The binder, an antibody Fv, covered a mostly helical surface of the YfcL protein from Marinomonas, where aromatic and aliphatic side chains form a patch bordered by acidic residues. All structures and binding outcomes described here were predicted by computation, and none was measured.

Target sequence: MTLNFSERADQLTDQLRIIEHESHDSDELFYCAYILGLLGLHSSVEGDGSLTFDQYFYNELQATISAENLTEEDRAAINTLWKKVTT

Starting design: VH: EVQLVQSGAEVKKPGASVKVSCKASGYLFIVYYMHWVRQAPGQGLEWIGYIYPHADEITYRRKFQGRVTMTADTSTSTVYMELSSLRSEDTAVYYCARGLPGHRFANLGYWGQGTLVTVSS VL: DVQVTQSPSSLSASVGDRVTITCRSSQSLLDSKGINHLSWYLHKPGKAPQLLIYEASTLQSGVPDRFSGSGSGTDFTLTISSLQPEDFATYYCQQDINGILTFGQGTKVEIK

Folding the sequences together gives this model.
């Protein structure tokens, strides 16, 4: 069964909220907040059928990271967290 | 590019309130700290407090507690600082400054242009 | 409340001089992860402050390498190896160890 964009965004939000709630590391809390914040901006976007939500959102995530000049350490950690919640 | 654009200069009488705005652009607004720092004429830098919109976290320096209110409007990416019961000693340039998330929350790498608030009788 | 105090309060120097400014904290700024919660800023009249150094010794992106920071715990130093005309300004240290920020009183670097 294929989730629409809003359903998939909600699922990922729920998973990240669990990780955030259990975390005691301020940098992990940062990485959770980063993805959660961007999910909130893109959760109402409707797909045109050419991409899954995960593909669409990954592209937006990389564009945002690049535009904000995050450190290589932060970029790698955010991307690791994304892979964890999407696989 | 990261930009912080503040509202214009204000002239106030003692006992009034002032609300200074700081409009942010070029980054994911809600996951960064926003600080307020002021400098009175002939004085050093003085931290007022911060707001962290993601967690609705607000901290004020004790000196300002009870007189300062910080809010954020995520739909416009704007932070506000309101200072009430103004005194002549509150005459200063007020800056917003962006802090990083995590342990670097107080790394103030980007600053607004400043807002002069003058309190005169 | 954690206080930070700078020395000297002002100094006069010439272009090319080596300048050092010290910052002393009333308590250790070193956290349990080994990070020193001390930053240095440059401030010129009519302009916003500029971050130079964070975590005691890490140079902010875009800041010239003539600026360096050292120290740990309670005693910190900002060094300008060869003062340039644009470096005449007031310098501030800042601590944030307990989630509350305080600035030093400032050190004004003036042309001799």
């Amino acid at each position: 069964m294929t989730l629409n964009f809003s359903e998939r965004a909600d699922q990922l939000t729920d998973q990240l909220r669990i990780i955030e709630h259990e975390s005691h590391d301020s940098d992990e809390l940062f990485y959770c907040a980063y993805i959660l914040g961007l999910l909130g901006l893109h959760s109402s976007v409707e797909g045109d059928g050419s991409l899954t939500f995960d593909q669409y959102f990954y592209n937006e995530l990389q564009a945002t990271i690049s535009a904000e000049n995050l450190t290589e350490e932060d970029r790698a950690a955010i991307n690791t967290l994304w892979k964890k919640v999407t696989t | 590019e990261v930009q912080l654009v503040q509202s214009g200069a204000e002239v106030k009488k003692p006992g009034a309130s002032v609300k200074v705005s700081c409009k942010a652009s070029g980054y994911l607004f809600i996951v960064y700290y926003m600080h307020w720092v002021r400098q009175a004429p002939g004085q050093g830098l003085e931290w007022i407090g911060y707001i962290y919109p993601h967690a609705d976290e607000i901290t004020y320096r004790r000196k300002f507690q009870g007189r300062v209110t910080m809010t954020a409007d995520t739909s416009t990416s704007t932070v506000y600082m309101e200072l009430s019961s103004l005194r002549s000693e509150d005459t200063a340039v007020y800056y917003c400054a962006r802090g990083l998330p995590g342990h670097r929350f107080a790394n103030l790498g980007y600053w607004g242009q400043g807002t002069l608030v003058t309190v005169s009788s | 409340d954690v206080q930070v105090t700078q020395s000297p309060s002002s100094l006069s120097a010439s272009v090319g001089d080596r300048v050092t400014i010290t910052c002393r904290s009333s308590q250790s700024l070193l956290d349990s992860k080994g990070i020193n919660h001390l930053s240095w800023y440059l401030h010129k009249p009519g302009k916003a402050p500029q971050l130079l150094i964070y975590e005691a010794s890490t140079l902010q992106s875009g800041v010239p390498d003539r600026f360096s920071g050292s120290g740990s715990g309670t005693d910190f130093t900002l060094t300008i190896s060869s003062l340039q005309p644009e470096d005449f300004a007031t310098y501030y240290c800042q601590q944030d160890i307990n989630g509350i920020l305080t600035f030093g009183q400032g050190t004004k670097v003036e042309i001799k």

Numbering runs sequentially along each chain and follows no antibody convention. In the starting model, heavy-chain Leu28, Ile30 and Val31 of CDR-H1 lay along the target helix from Ala33 to Leu41, while heavy-chain Tyr27 and Tyr32 met target Glu68. Heavy-chain His54 of CDR-H2 hydrogen-bonded to target Glu20. In CDR-H3, heavy-chain Pro101, His103 and Arg104 engaged target Phe30, Asp27 and Asp74, respectively. Light-chain Lys33 formed a salt bridge with target Asp25.

## Round 1: Y52W/F105S

With heavy-chain Y52W/F105S in place, the binder was predicted to outbind the starting design, and it became the working design. In CDR-H2, Tyr52 had only grazed target Ala33, whereas the larger tryptophan rested against both Ala33 and Leu29. Position 105 in CDR-H3 made no lasting target contact in either form. Heavy-chain Val31 also gained target Phe30, and heavy-chain Leu28 traded target Gly37 and Leu41 for Thr64. Added nonpolar contact may have helped, but neither mutation was tested alone.

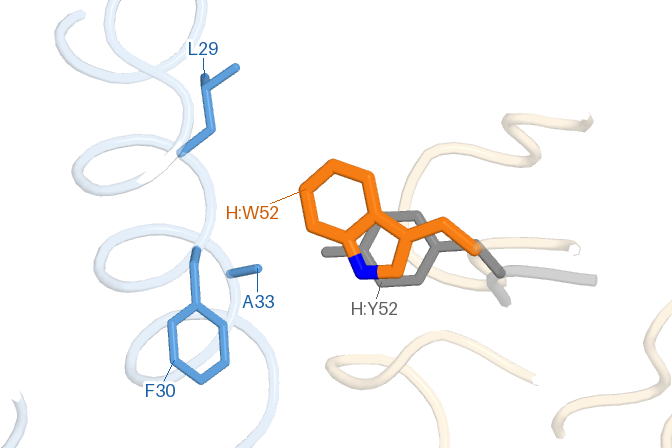
Heavy-chain Y52W, with the old side chain in gray, the new one in orange, and target Leu29, Phe30 and Ala33 in blue. Dashes in these pictures mark polar contacts in a single prediction; only those that persist from model to model count as bonds in the text.

## Round 2: V31D/Y32R

Checked in silico, heavy-chain V31D/Y32R looked like a severe downgrade. Val31 had nestled against target Phe30, Ala33 and Tyr34, and its neighbor Tyr32 had hydrogen-bonded to target Glu68. The variant could not be placed reliably on the target, so its contacts were unknown. Burying aspartate against a nonpolar patch means stripping water from a charge, a cost that may have outweighed any attraction between the new arginine and the glutamate.

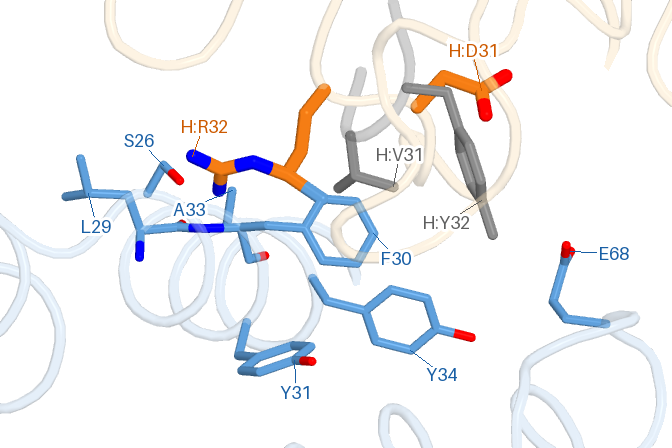
Heavy-chain V31D/Y32R beside target Phe30, Ala33, Tyr34 and Glu68.

## Round 3: L28V/R104Y

Carrying heavy-chain L28V/R104Y, the binder formed a far weaker predicted interaction than the working design did. Leu28 had leaned on target Tyr34 and Thr64, and Arg104 had formed salt bridges with target Asp27 and Asp74. No trustworthy arrangement emerged for the variant. Valine has less reach than leucine, and tyrosine offers carboxylates no positive charge, so either mutation could have contributed.

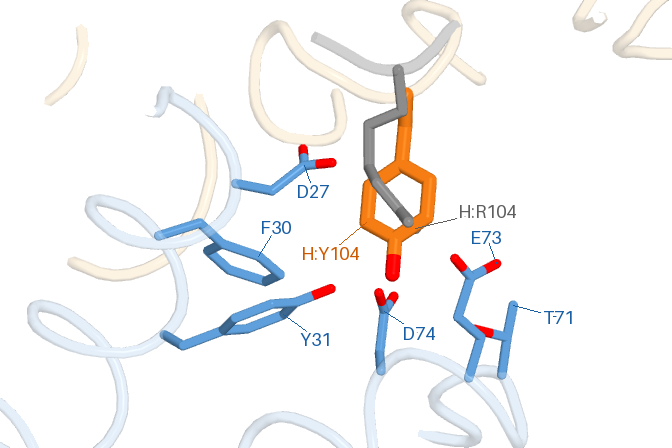
Heavy-chain R104Y, overlaid on the working design's pose, near target Asp27, Phe30 and Asp74.

## Round 4: Y32K/P101W

Predicted affinity was badly compromised by heavy-chain Y32K/P101W. The mutations removed the tyrosine that had held target Glu68 and the proline that had lain against target Phe30, and the resulting complex was too uncertain to read. Proline is compact and restrains its own backbone, so tryptophan may have both crowded the site and loosened CDR-H3. Lysine suits glutamate in charge but lacks tyrosine's flat surface.

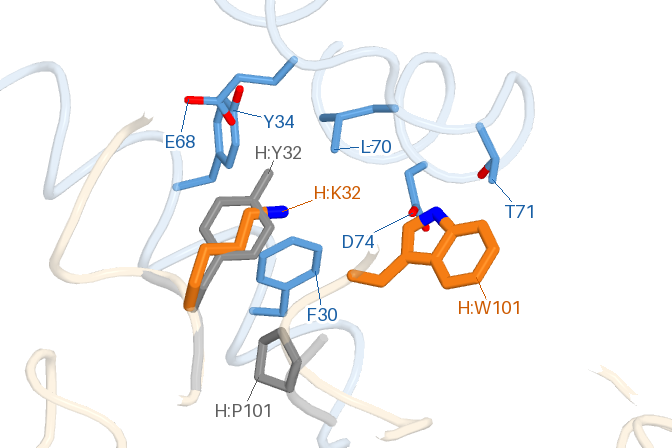
Heavy-chain Y32K/P101W, overlaid on the working design's pose, with target Phe30, Tyr34 and Glu68.

## Round 5: G102L/R104V

With heavy-chain G102L/R104V in place, the binder was expected to fall far short of the working design. Gly102 had skimmed target Ser26 and Asp27, close to the salt bridges made by heavy-chain Arg104. Modelling gave no dependable picture of the new contacts. Valine could not have kept those charge pairs, and leucine may have demanded room or a backbone shape that the loop could not supply.

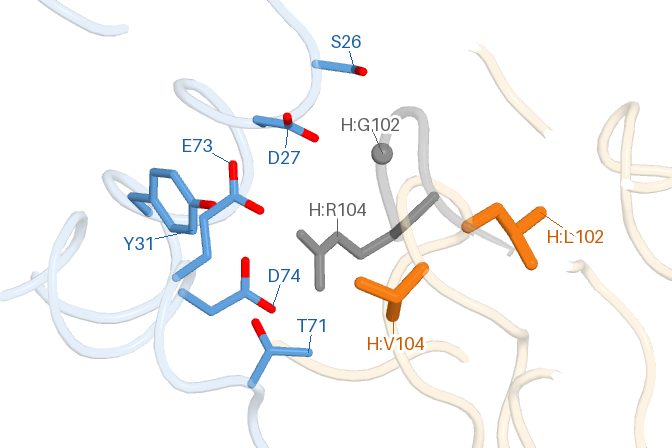
Heavy-chain G102L/R104V near target Ser26, Asp27 and Asp74.

## Round 6: H54G/R104F

In silico, heavy-chain H54G/R104F came out as a large downgrade. His54 had combined a hydrogen bond to target Glu20 with nonpolar contact at target Ala33 and Leu36, and glycine has no side chain for either job. Phenylalanine meanwhile replaced the charge facing target Asp27 and Asp74 with a hydrophobic ring. Both were plausible losses, although the variant's placement was too doubtful to check them.

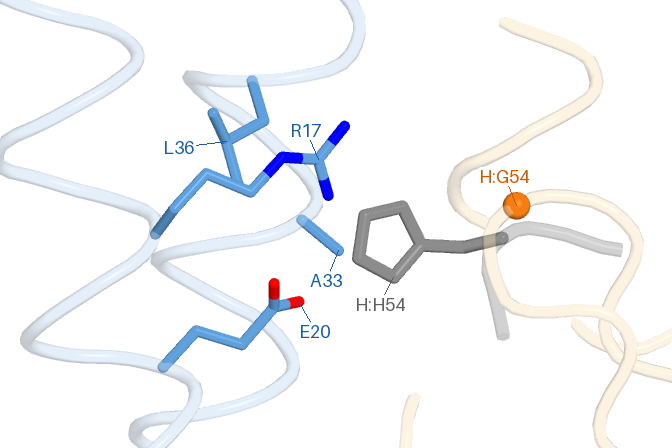
Heavy-chain H54G, overlaid on the working design's pose, with target Glu20, Ala33 and Leu36.

## Round 7: L28K/Y32N

Carrying heavy-chain L28K/Y32N, the binder had a much weaker modelled interaction with the target. Lysine brought a charge to where leucine had met target Tyr34 and Thor64. Asparagine can donate a hydrogen bond, but it may have been too short to reach target Glu68 as tyrosine had. With no credible bound structure, these explanations rested on the old contacts alone.

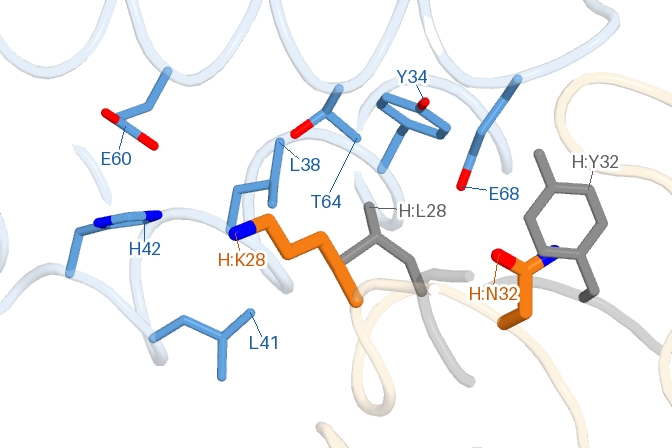
Heavy-chain L28K/Y32N among target Tyr34, Leu38, Thr64 and Glu68.

## Round 8: H54V/G102L

Computed affinity dropped steeply for heavy-chain H54V/G102L. Valine's side chain could not replace the hydrogen bond from His54 to target Glu20, and leucine again added bulk near target Ser26 and Asp27. The binding geometry was left unresolved. G102L had now appeared in two poor variants, but each time alongside the loss of a polar contact, so its own share remained uncertain.

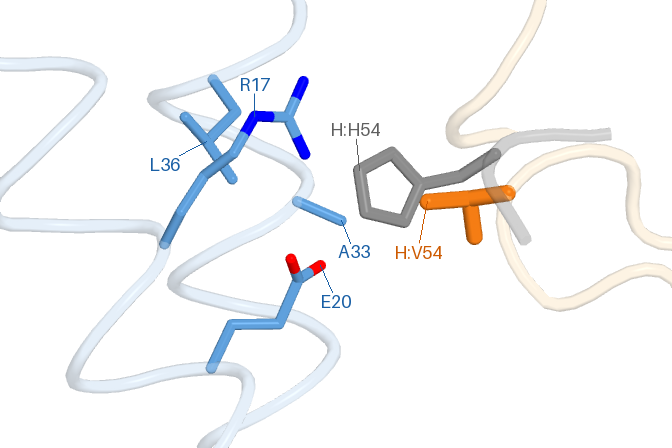
Heavy-chain H54V beside target Arg17, Glu20, Ala33 and Leu36.

## Round 9: P101T/G102A

With heavy-chain P101T/G102A in place, the binder was predicted to underperform the working design by a wide margin. Pro101 had covered target Phe30, with heavy-chain Gly102 passing close to target Ser26 and Asp27, and their replacements could not be located with confidence. Proline restricts backbone angles, while glycine allows unusual ones. Exchanging both, even for small residues, may have changed the shape of CDR-H3.

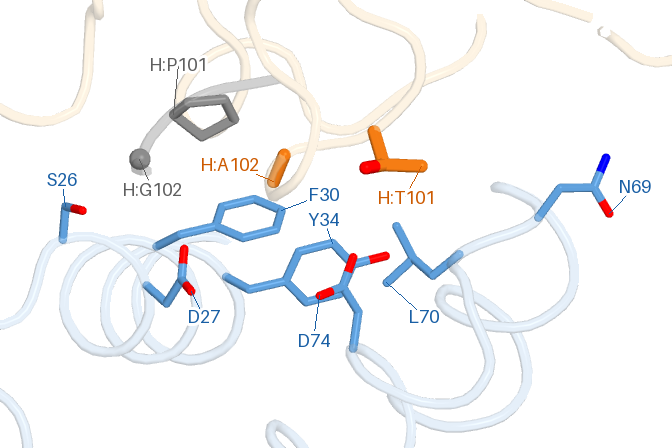
Heavy-chain P101T/G102A, overlaid on the working design's pose, with target Ser26, Asp27 and Phe30.

## Round 10: L28I/H54Y

Assessed computationally, heavy-chain L28I/H54Y looked like a major downgrade. Leu28 had contacted target Tyr34 and Thr64, with its backbone hydrogen-bonded to target Glu68, and heavy-chain His54 had engaged target Glu20. Isoleucine stays hydrophobic, though it branches nearer the backbone, and tyrosine still offers a ring and a hydrogen-bond donor. The variant yielded no reliable complex, and the old contacts did not explain so large a loss.

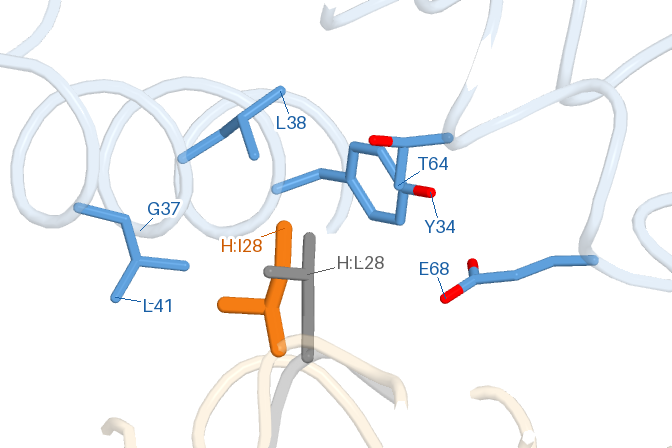
Heavy-chain L28I near target Tyr34, Leu38, Thr64 and Glu68.

## Round 11: L28I/Y32F

Carrying heavy-chain L28I/Y32F, the binder formed a weaker predicted interaction than the working design did. Ile28 settled against target Gly37 and Leu38, giving up Tyr34, Thr64 and the backbone hydrogen bond to Glu68. Heavy-chain Phe32 touched target Tyr34 and Glu68 but had no hydroxyl to bond with the glutamate. Heavy-chain His54 also lost target Leu36, and heavy-chain His103 lost its backbone bond to target Asp27. A new salt bridge from heavy-chain Arg98 to target Glu68 and a hydrogen bond from light-chain Gln60 to target Asn69 apparently did not compensate.

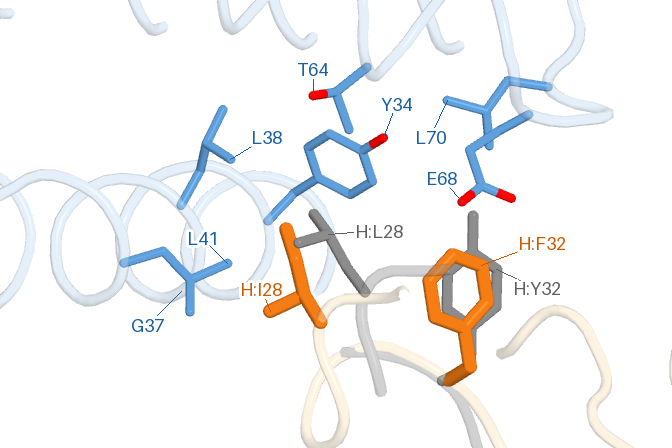
Heavy-chain L28I/Y32F with target Tyr34, Gly37, Leu38 and Glu68.

## Round 12: Y27L/N107S

Predicted affinity improved greatly with heavy-chain Y27L/N107S, and both mutations joined the working design. In CDR-H1, Tyr27 had rested on target Glu68, whereas leucine met target Thr64. Position 107 in CDR-H3 had no persistent target partner before or after. Heavy-chain Leu28 regained target Gly37 but lost its backbone bond to Glu68, and heavy-chain Trp52 lost its contact with target Leu29 and Ala33. These exchanges did not account for the gain. An effect on loop shape was possible, but it could not be assigned to either mutation.

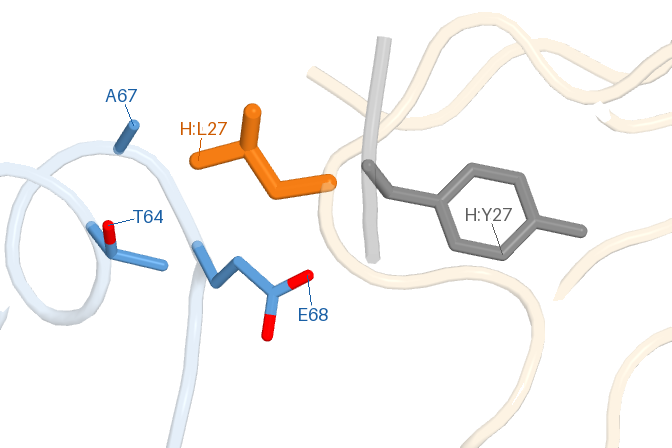
Heavy-chain Y27L beside target Thr64, Ala67 and Glu68.

## Round 13: L27M/A106G

With heavy-chain L27M/A106G in place, the binder was predicted to outbind the working design, which it then replaced. Met27 gave up leucine's contact with target Thr64 and only brushed Glu68, while heavy-chain position 106 made no consistent contact as alanine or glycine. Heavy-chain Leu28 released target Gly37 and Thr64 but recovered its backbone bond to Glu68, and light-chain Lys33 regained its salt bridge with target Asp25. The benefit may therefore have been indirect, arising from how the loops were seated.

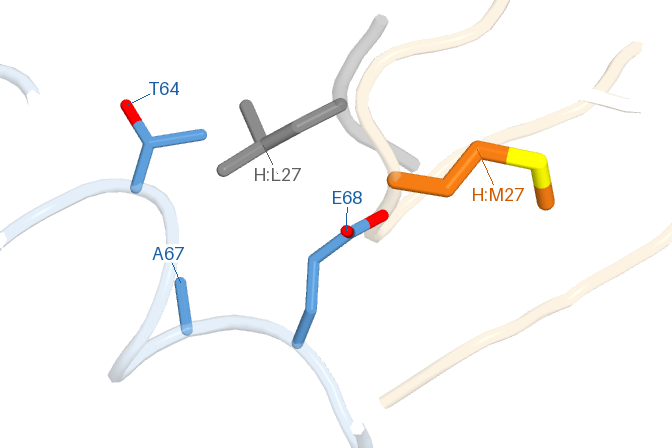
Heavy-chain L27M beside target Thr64, Ala67 and Glu68.

## Round 14: M27Y/H103R

Checked in silico, heavy-chain M27Y/H103R looked like a wash, and the working design stayed as it was. Tyr27 lay more fully against target Glu68 than methionine had. Heavy-chain Arg103 kept histidine's close contact and backbone hydrogen bond with target Asp27, while exchanging the side-chain hydrogen bond for a salt bridge. Heavy-chain Val31 lost target Phe30. A salt bridge need not beat a hydrogen bond, since both charges must shed some water, which may help explain the tie.

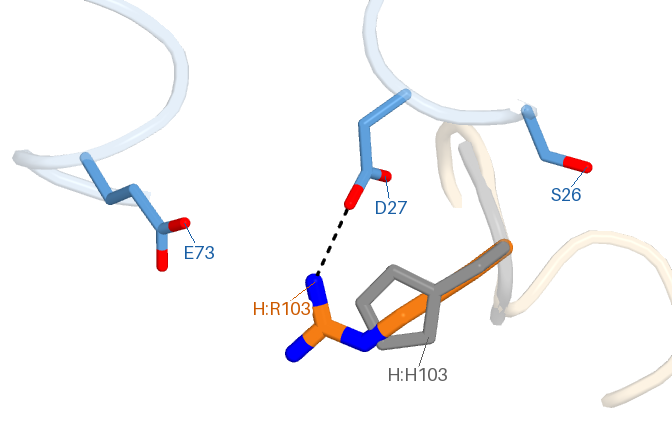
Heavy-chain H103R near target Ser26, Asp27 and Glu73.

## Round 15: H54M/G102Y

Carrying heavy-chain H54M/G102Y, the binder made a far weaker computed interaction with the target. Where glycine had scarcely made contact, Tyr102 pressed against target Asp27, Phe30, Tyr31 and Asp74 and hydrogen-bonded to the last two. Heavy-chain Arg98 also paired with target Glu68. However, heavy-chain His103 lost its entire hold on target Asp27, and heavy-chain Met54 kept target Ala33 but neither Glu20 nor Leu36. The tyrosine may have gained its contacts by displacing a more valuable neighbor, though the missing bond to Glu20 could also have mattered.

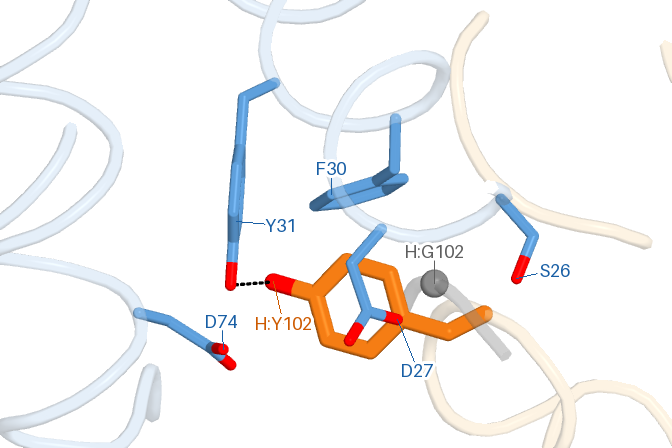
Heavy-chain G102Y among target Asp27, Phe30, Tyr31 and Asp74.

## Round 16: G26N/L28N

Modelled affinity was compromised by heavy-chain G26N/L28N. Position 26 remained at the fringe of target Ala67 and Glu68. Heavy-chain Asn28 preserved leucine's contacts with target Tyr34, Leu38 and Glu68 and added a hydrogen bond to the Tyr34 backbone. Heavy-chain Met27 and Arg98 gained contact with target Glu68, while heavy-chain His54 lost target Leu36. The contacts alone did not explain the decline, but partly burying an amide where leucine had sat may have cost more than the new bond repaid.

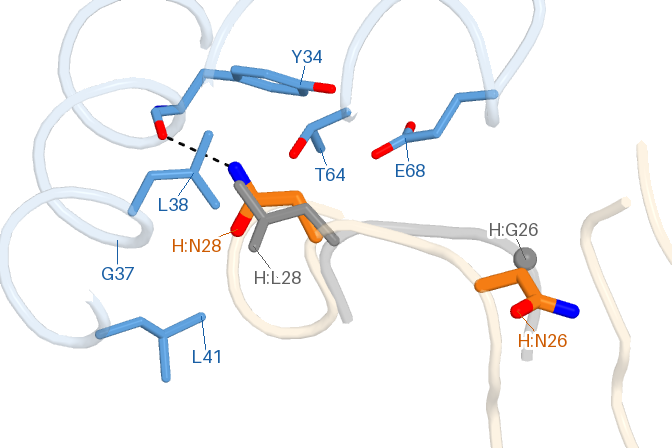
Heavy-chain G26N/L28N with target Tyr34, Leu38 and Glu68.

## Round 17: H54Y/H103R

With heavy-chain H54Y/H103R in place, the binder was predicted to roughly match the working design, and neither mutation was kept. Tyr54 preserved the hydrogen bond to target Glu20 and the contact with Ala33, and it leaned on Glu20 in place of Leu36. Heavy-chain Arg103 again formed a salt bridge with target Asp27, and heavy-chain Pro101 reached target Asp74. Tyrosine thus seemed tolerable here, suggesting that the loss in round 10 depended on L28I, the pairing or the earlier background.

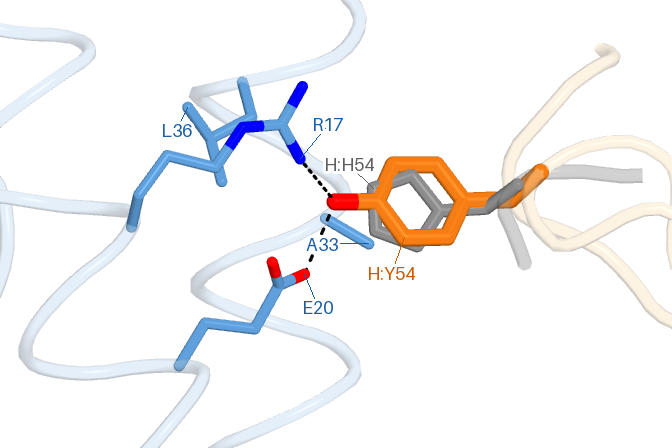
Heavy-chain H54Y beside target Arg17, Glu20, Ala33 and Leu36.

## The overall best design

The working design from round 13 ranked highest, with a confidently modelled interface and predicted binding far better than that of the start. It carried heavy-chain Y27M/Y52W/F105S/A106G/N107S and an unchanged light chain.

Final design: VH: EVQLVQSGAEVKKPGASVKVSCKASGMLFIVYYMHWVRQAPGQGLEWIGYIWPHADEITYRRKFQGRVTMTADTSTSTVYMELSSLRSEDTAVYYCARGLPGHRSGSLGYWGQGTLVTVSS VL: DVQVTQSPSSLSASVGDRVTITCRSSQSLLDSKGINHLSWYLHKPGKAPQLLIYEASTLQSGVPDRFSGSGSGTDFTLTISSLQPEDFATYYCQQDINGILTFGQGTKVEIK

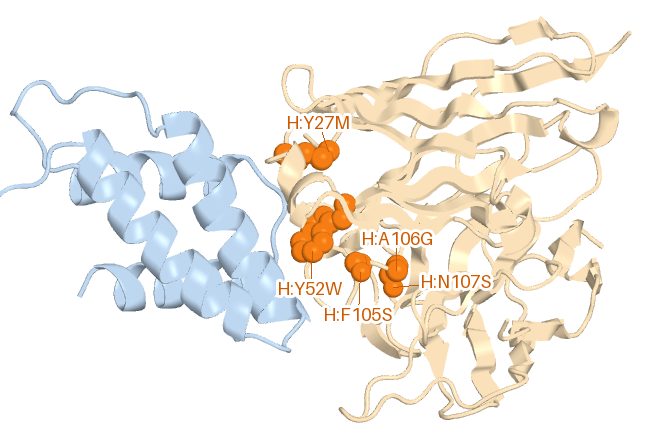
The final complex, with the target in pale blue, the binder in pale orange, and side chains that differ from the start as orange spheres.

## What the target wanted from a binder

The predictions favored nonpolar side chains over the target patch around Phe30, Ala33, Tyr34, Gly37 and Leu38, supplied by heavy-chain Leu28, Ile30, Val31 and Pro101. Around it, they favored hydrogen-bond donors and positive charges facing the target's acids: heavy-chain Tyr32 at Glu68, heavy-chain His54 at Glu20, heavy-chain His103 at Asp27, heavy-chain Arg104 at Asp74 and light-chain Lys33 at Asp25. In the final background, heavy-chain Tyr54 and Arg103 were accepted together, each keeping its acidic partner.

Every predicted gain included a smaller side chain at heavy-chain position 105, 106 or 107, away from steady target contact, but always alongside a mutation at position 52 or 27. Because mutations came in pairs, preferences at single positions remained inferences. Within that limit, the predictions favored keeping heavy-chain Leu28 and the Pro101–Gly102 segment. In the same chain, they argued against placing a charge at position 31, removing the tyrosine hydroxyl at 32, giving up hydrogen bonding at 54, or neutralizing Arg104.